Q: A cysteine stands out at this site, set among valines and an alanine on a strand beside a helix. The target is a putative bacterial endonuclease containing a URI domain: MAAMAAAKSDVWFVYVARCADRTLYTGIARDVATRIAQHDAGKGARYTRGRGPLVVCAVRRCKSKTEALRLEIAVKKLPREEKEVLHDARRFRALARKLESERTQPKARARSKMKA

The starting binder is a nanobody, numbered sequentially rather than by an antibody scheme: EVQLVESGGGLVQPGGSLRLSCAASGFTFGDVIYSWVRQAPGKGLEWVAVIVESNGYTDYVDSVKGRFTISRDNAKKSLYLQMNSLRAEDTAVYYCARSEIKITDDTVESRDVRGQGTLVTVSS

This is the structural model for those sequences.
């Protein structure tokens, strides 16, 4: 059991959670359940202190911590109505794909033009 | 469907002890977080203690550290709160809460249940 749990910890998740006061919080974790428990205990983030219990509304699995951090930042910038639709995996995936495209395209095209 | 039934509340003198129990019925489908929360007269809900079923992570609100112990009996599917050195400010309705999270690929399924509560009164 411990070995299988450790193997799963290599994957990072971006999650959106609803606080007790109905505000939305975005974070990342390797183990979402433990992270939510930490937030509920007031040990997670200053933003969530006193606002537990948290209920997870949306998640997205990421290949790396770097991918998760980028997606977390993008989700935090969204208006509330757009955060609330992320429970639909298609919408969350679309956001992640858009960010990856934007990260790679401007520099690649600029570098290509310079070499031509 | 999950149901939570608390028991063990009652009237106790300051310095005394009580053990609260929470029986959980129904199936487990994902990662489980158990909590005790309380509501003192005229106040909002206060989180008291948490245990994560999968790895045994526990934590407590500062005001009960060293006095309260959360534990779980996996065989009986029961959650406990051992409360020692009770004080008047511990008087509250205590609720057992269960949060279950299942993540499959890009989807999440969550369930959150709270029991009806058990009254603890600490008074001379």
């Amino acid at each position: 059991m411990a070995a299988m749990a450790a193997a799963k910890s290599d994957v990072w998740f971006v999650y959106v959670a609803r606080c007790a006061d109905r505000t939305l919080y975005t974070g990342i974790a390797r183990d979402v359940a433990t992270r939510i428990a930490q937030h509920d205990a007031g040990k997670g983030a200053r933003y969530t202190r006193g606002r537990g219990p948290l209920v997870v509304c949306a998640v997205r699995r990421c290949k790396s911590k770097t991918e998760a951090l980028r997606l977390e930042i993008a989700v935090k910038k969204l208006p509330r109505e757009e955060k609330e639709v992320l429970h639909d995996a298609r919408r969350f995936r679309a956001l992640a794909r858009k960010l990856e495209s934007e990260r790679t395209q401007p520099k690649a095209r600029a570098r290509s033009k310079m070499k031509a | 469907e999950v149901q939570l039934v608390e028991s063990g509340g009652g009237l106790v003198q300051p310095g005394g002890s009580l053990r609260l129990s929470c029986a959980a019925s129904g199936f487990t489908f994902g990662d489980v977080i158990y909590s005790w929360v309380r509501q003192a007269p005229g106040k909002g809900l206060e989180w008291v203690a948490v245990i994560v079923e999968s790895n045994g992570y526990t934590d407590y609100v500062d005001s009960v550290k060293g006095r309260f112990t959360i534990s779980r009996d996996n065989a009986k599917k029961s959650l406990y709160l051992q409360m020692n050195s009770l004080r008047a400010e511990d008087t509250a309705v205590y609720y057992c809460a269960r949060s279950e999270i299942k993540i499959t690929d890009d989807t999440v399924e969550s369930r959150d249940v709270r029991g009806q509560g058990t009254l603890v009164t600490v008074s001379s």

How do they meet?

A: The binder's CDR3 follows the strand around target Cys57, while CDR1, CDR2 and nearby framework face the helix around target Ala37. All structures and shifts in binding here are computed, with no measurement to confirm them. Each step starts from the best design so far, the working design.

Q: Does Asp112 to Met, in CDR3, favour or disfavour binding?

A: It strongly favours predicted binding and joins the working design. Asp112 lies against target Val55, whereas methionine reaches target Pro53, and binder Ile101 gains contact with target Ala33 and Ile36. A flexible nonpolar chain probably suits this hydrophobic patch better than a carboxylate, which prefers water.

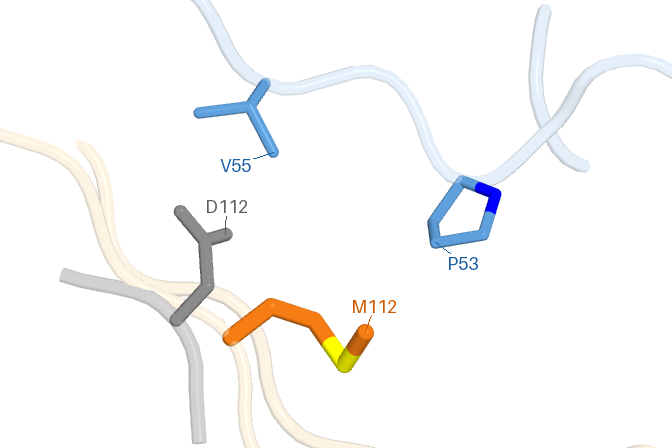
Asp112 to Met, with the old side chain gray, the new one orange, and target Pro53 and Val55 blue. Dashes in these pictures mark polar contacts in a single prediction; the description keeps to bonds found in a majority of the models.

Q: Is Ile103 to Val, also in CDR3, an improvement?

A: No, a predicted regression. Isoleucine touches target Val32 and Val59; valine keeps Val59 but exchanges Val32 for target Phe13. The shorter side chain may bridge helix and strand less well.

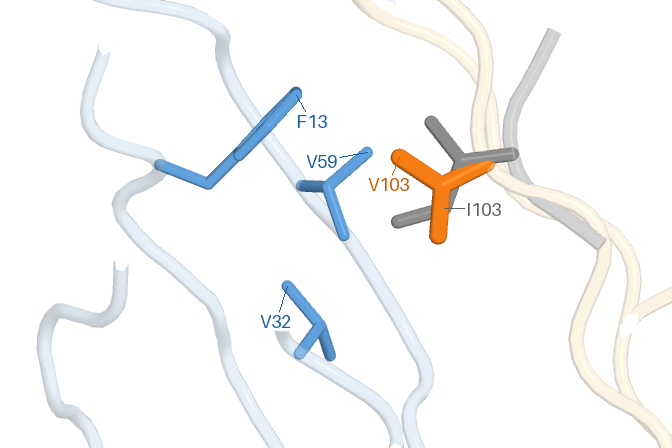
Ile103 to Val beside target Phe13, Val32 and Val59.

Q: Weaker or stronger: the binder with Val52 to Lys in CDR2?

A: Weaker, in the prediction. Valine only grazes target Ala33, Thr34 and Ala37. Lysine makes a salt bridge with target Asp31 and a hydrogen bond to Thr34, but binder Asn55 loses its own bond to that threonine. The new bonds may not repay that loss and the cost of drawing a charge out of water.

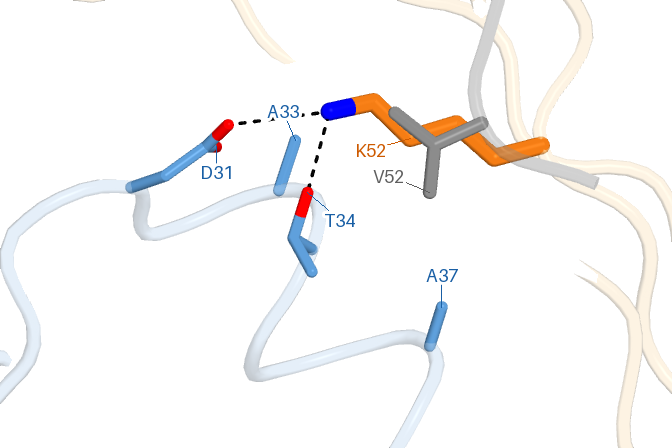
Val52 to Lys beside target Asp31, Ala33, Thr34 and Ala37.

Q: Would Val108 to Trp, in CDR3, make the binder better?

A: Probably not; it looks worse. Tryptophan keeps valine's contacts along target Val56 to Val59 and adds a hydrogen bond to the backbone of target His87. Despite other gains, binder Ile101 loses its helix contacts and binder Asp106 its salt bridge with target Arg60, suggesting that the bulk displaces the loop.

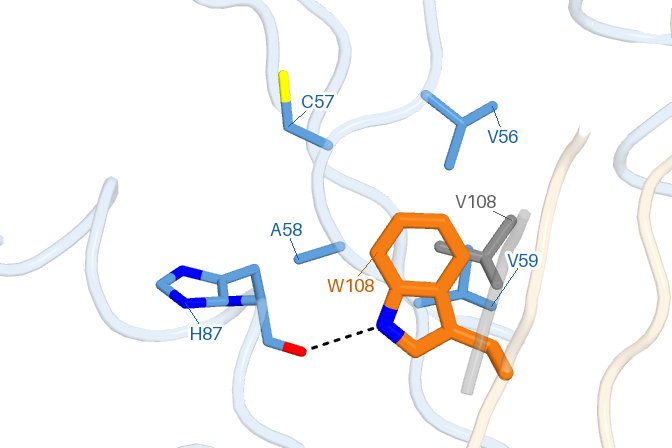
Val108 to Trp with target Val56 through Val59 and His87.

Q: How does Val108 to Tyr rate: affinity-enhancing, affinity-reducing or neutral?

A: Sharply affinity-reducing, as modelled. Tyrosine bonds to the backbone of target Cys57 but gives up target Val56. Binder Ile101 leaves target Ile36, and the loop's salt bridges change partners. Both aromatic replacements suggest that a compact side chain fits this strand better.

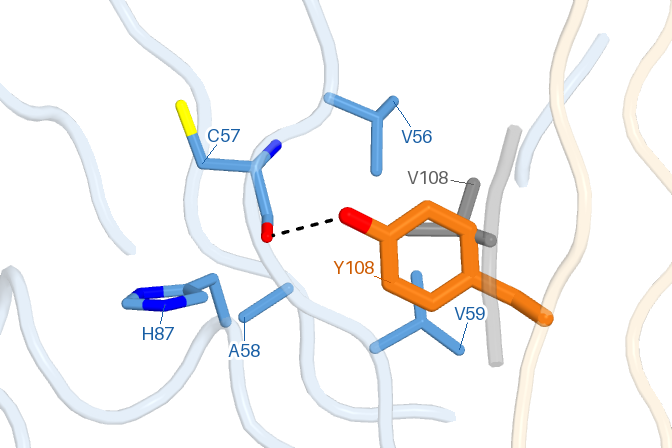
Val108 to Tyr with target Val56 through Val59 and His87.

Q: If Val50 to Glu and Tyr57 to Pro, both in CDR2, were the only differences, would binding stay the same?

A: No, it is predicted to fall steeply. Val50 rests on target Ala37, and Tyr57 covers target Thr34, Ala37 and Gln38. The variant cannot be placed reliably, so its contacts are unknown. A buried charge or a lost ring could each hurt, but the effects cannot be separated.

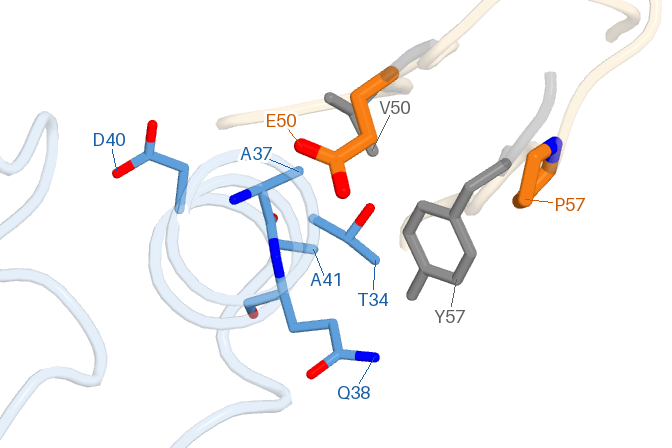
Val50 to Glu and Tyr57 to Pro, overlaid on the earlier design's pose, near target Thr34, Ala37 and Gln38.

Q: Does Tyr57 to Arg alone help or hinder binding?

A: It hinders predicted binding greatly. Arginine only skims target Thr34 and Gln38 and no longer meets Ala37. A flat ring probably covers this helix face better than a mobile, charged chain.

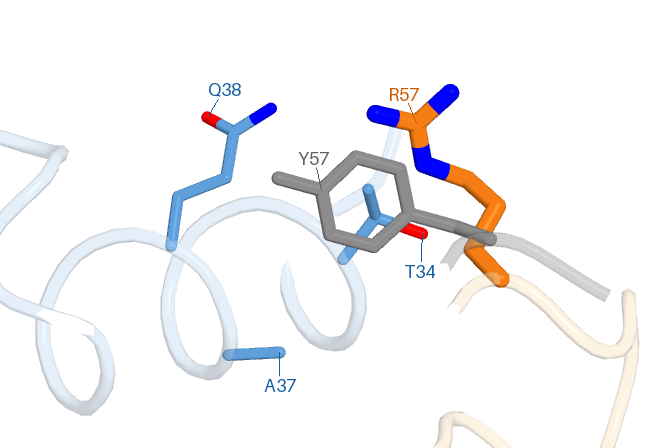
Tyr57 to Arg beside target Thr34, Ala37 and Gln38.

Q: Does Asn55 to Tyr, in CDR2, improve binding?

A: No, the prediction is a large regression. Asparagine hydrogen-bonds to target Thr34, and a much longer side chain plausibly cannot reproduce that geometry. The variant's placement is too uncertain to say what tyrosine does instead.

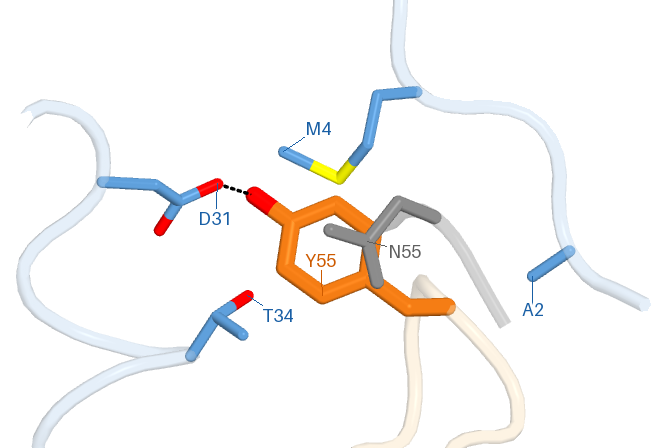
Asn55 to Tyr with target Ala2, Met4, Asp31 and Thr34.

Q: Is binding weaker or stronger with Thr107 to Pro and Ser110 to Arg in CDR3?

A: It is computed to be much weaker. Thr107 hardly meets target Val59, while Ser110 bonds to the backbone of target Val56. No dependable arrangement emerges for the variant. Proline might distort the loop or arginine crowd the strand, but neither is tested alone.

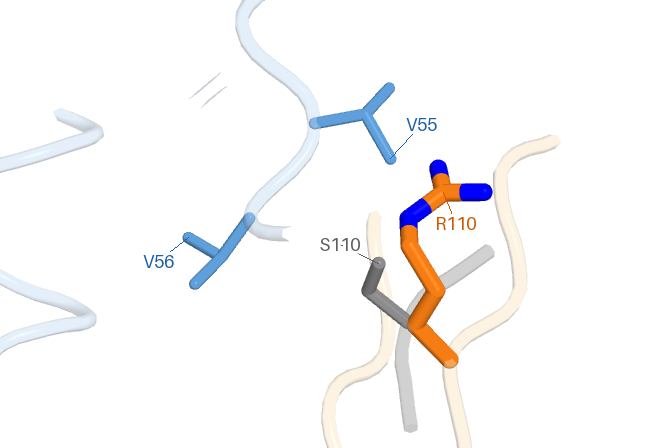
Ser110 to Arg, overlaid on the earlier design's pose, beside target Val55 and Val56.

Q: Would Ile101 to Val, in CDR3, give a better binder?

A: Probably not; the prediction is worse. Isoleucine reaches Ala33 and Ile36 on the target helix, whereas valine sits against target Val56, and binder Val108 loses target Cys57. The extra carbon seems to help the loop reach the helix.

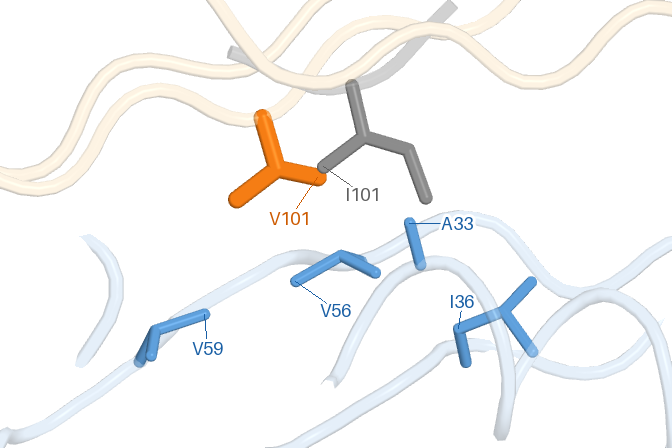
Ile101 to Val among target Ala33, Ile36, Val56 and Val59.

Q: Where do Ile103 to Trp and Ser110 to Phe together fall: enhancing, reducing or neutral?

A: They reduce predicted affinity. Tryptophan trades target Val32 for Phe13 while keeping Val59. Phenylalanine lies over target Val55 and Val56, but its side chain cannot make serine's hydrogen bond. Binder Ile101 and Val108 also lose contacts, so the pair may be too bulky for the loop to settle.

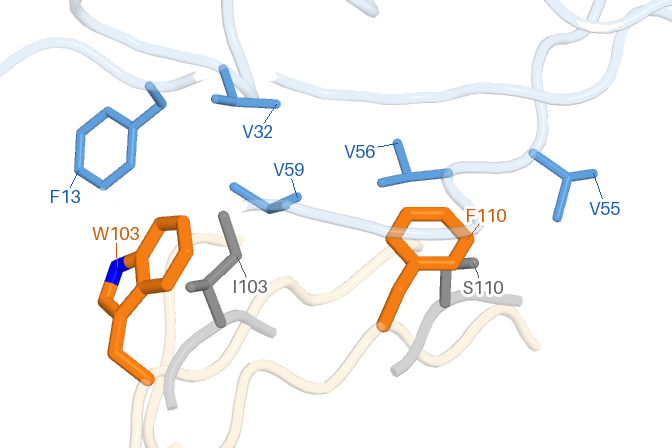
Ile103 to Trp and Ser110 to Phe with target Phe13, Val32, Val55, Val56 and Val59.

Q: With Val52 to Leu as the only difference, would binding remain the same?

A: Yes, it is expected to stay about level, so the working design keeps valine. Leucine makes fuller contact with target Ala33 and Thr34, but binder Ile33 and Tyr57 respectively lose those partners. Contact seems to be redistributed rather than added.

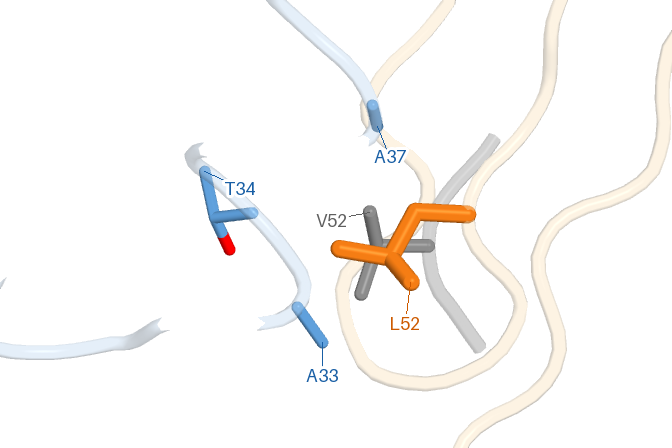
Val52 to Leu beside target Ala33, Thr34 and Ala37.

Q: Do Phe29 to Ser in CDR1 and Ser110 to Asp in CDR3 favour or disfavour binding?

A: They favour it in the prediction, and both enter the working design. Binder position 29 has no steady target contact before or after. Asp110 keeps the hydrogen bond to the backbone of target Val56 and also nestles against Val55 and Val56. That makes it the more visible explanation, though an indirect effect of Ser29 remains possible.

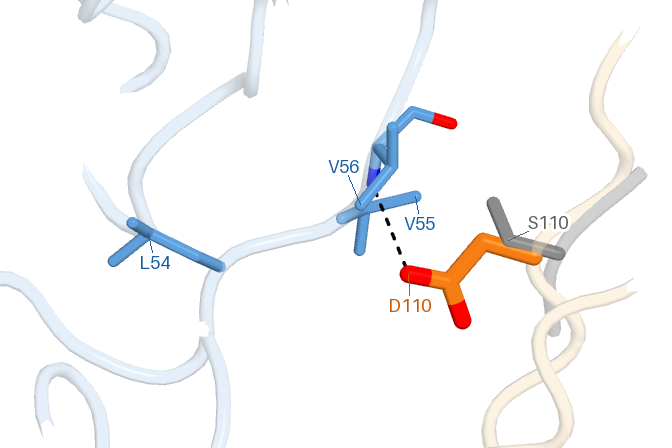
Ser110 to Asp beside target Leu54, Val55 and Val56.

Q: Does Asp106 to Pro, in CDR3, represent an improvement?

A: No, a large predicted regression. Aspartate forms a salt bridge with target Arg60 and bonds to the backbone of target Arg61; proline merely brushes target Asp88. Binder Asp110 also loses its backbone bond, and binder Ile101 and Val108 change contacts. Removing the charge while constraining the backbone probably unsettles much of the loop.

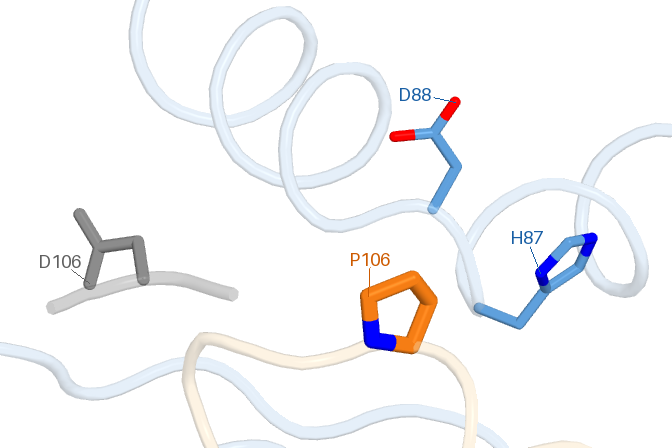
Asp106 to Pro, with the old binder overlaid on the new pose, near target His87 and Asp88.

Q: Weaker or stronger: Asp59 to Phe in CDR2 with Ser99 to Lys in CDR3?

A: Stronger, as modelled, and both are carried forward. Binder position 59 gives up target Ala41 and a salt bridge with target Lys43 to lay a ring across Thr34, Ala37 and Gln38 of the helix. Where serine has no steady partner, Lys99 touches target Ile36 and bonds to the backbone of target Leu54. Binder Lys65 no longer sits near the like charge of Lys43, though binder Met112 loses target Pro53 and binder Tyr57 loses Gln38. Either replacement, or both, could supply the gain.

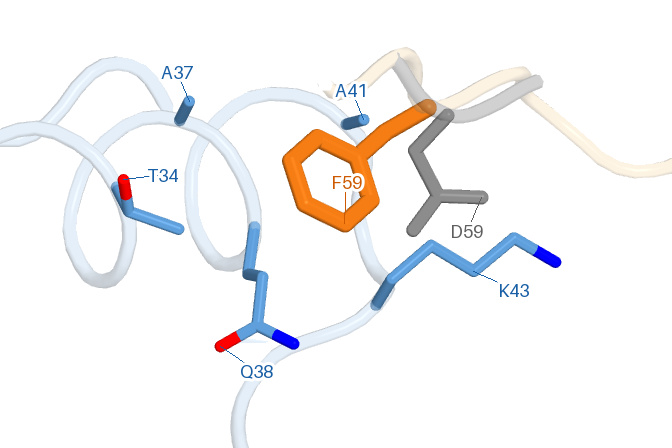
Asp59 to Phe with target Thr34, Ala37, Gln38, Ala41 and Lys43.

Q: Would Ile33 to Tyr in CDR1, with Thr107 to Leu in CDR3, make the binder better?

A: Probably not; it looks worse. Tyrosine gains a hydrogen bond to target Asp40 but leaves target Ala33, while binder Phe59 loses target Thr34 and binder Lys99 loses target Ile36. Binder position 107 stays at the fringe. The ring may crowd its neighbours, although the leucine cannot be ruled out.

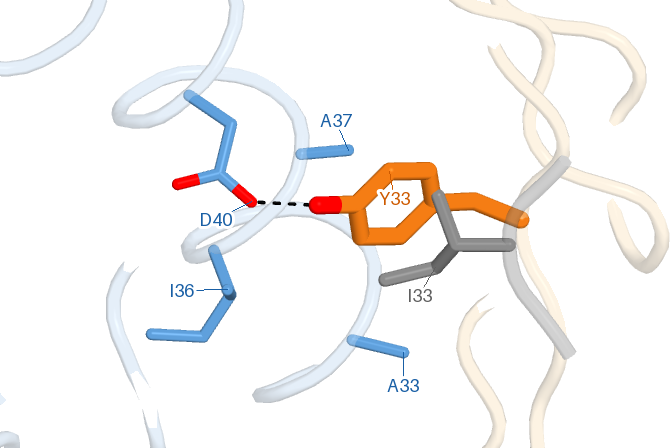
Ile33 to Tyr beside target Ala33, Ile36, Ala37 and Asp40.

Q: Is Phe59 to Asp with Thr107 to Ser affinity-enhancing, affinity-reducing or neutral?

A: Affinity-reducing, by prediction. Aspartate regains the salt bridge with target Lys43, but the ring's cover of the helix goes, and binder Lys65 again approaches that lysine. Ser107 scarcely reaches target Val59. Since binder Lys99 remains, this suggests that Phe59 contributes, though the second replacement leaves some doubt.

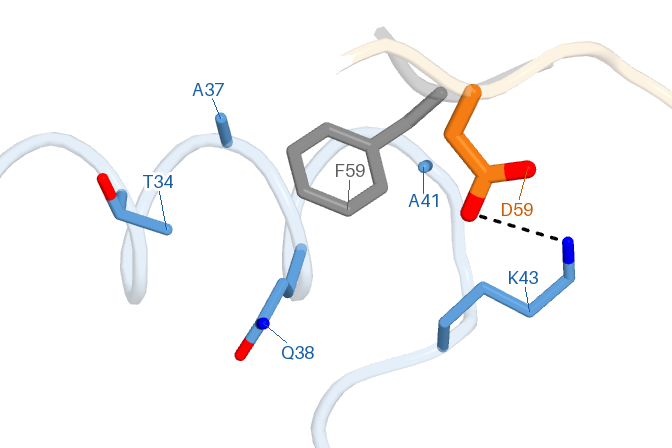
Phe59 to Asp with target Thr34, Ala37, Gln38, Ala41 and Lys43.

Q: If Ile103 to Phe were the sole change to the working design, would binding hold steady?

A: No, it is expected to decrease. Isoleucine now touches target Phe13, Val32 and Val59, and phenylalanine loses Phe13. With the valine and tryptophan variants also faring worse, shape seems to matter here more than hydrophobic bulk.

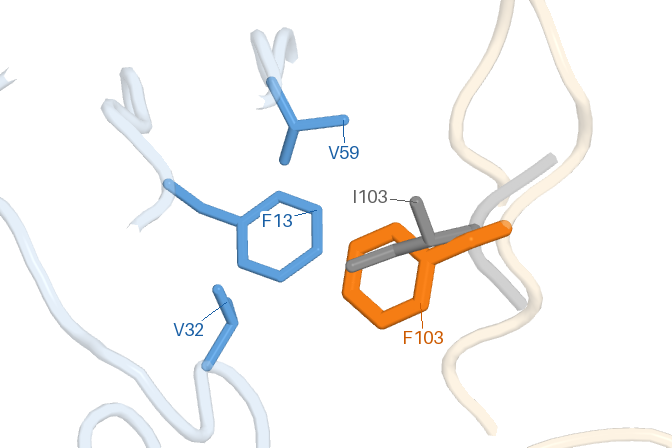
Ile103 to Phe beside target Phe13, Val32 and Val59.

Q: Which design comes out best overall?

A: The one with Phe29 to Ser, Asp59 to Phe, Ser99 to Lys, Ser110 to Asp and Asp112 to Met. It is predicted to bind far better than the start, with a confidently modelled interface. Its sequence is: EVQLVESGGGLVQPGGSLRLSCAASGFTSGDVIYSWVRQAPGKGLEWVAVIVESNGYTFYVDSVKGRFTISRDNAKKSLYLQMNSLRAEDTAVYYCARKEIKITDDTVEDRMVRGQGTLVTVSS

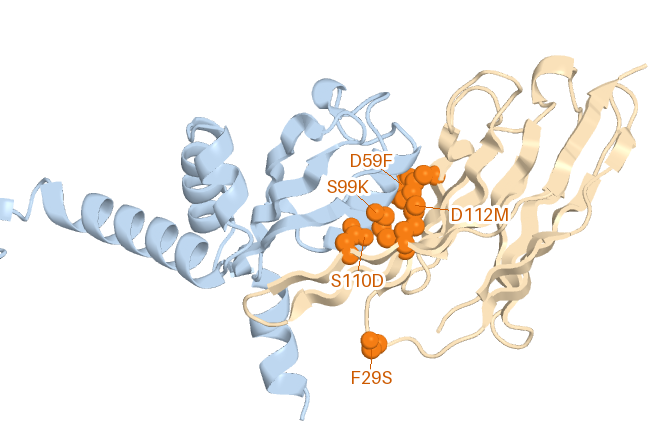
The final complex, with the target pale blue, the binder pale orange and side chains that differ from the start as orange spheres.

Q: What does this target want from a binder?

A: The predictions favour closely fitted nonpolar side chains in CDR3: Ile101 against the target helix, Ile103 between helix and strand, and compact Val108 along the strand around target Cys57. They also prefer methionine to aspartate at binder position 112. Across the helix, they favour binder Ile33 and Val50 with rings at positions 57 and 59.

The favoured polar anchors are binder Asn55 at target Thr34, binder Asp106 near the target's arginines, and binder Lys99 and Asp110 at the backbone of target Leu54 and Val56. Support for binder positions 33, 50, 59, 99 and 110 comes only from paired replacements.

In the binder, the predictions argue against aromatics at 55, 103 or 108, shortening Ile101 or Ile103, positive charge at 52 or 57, and proline at 106. They also discourage adding a hydrogen bond or salt bridge at the expense of contacts that neighbouring residues already make.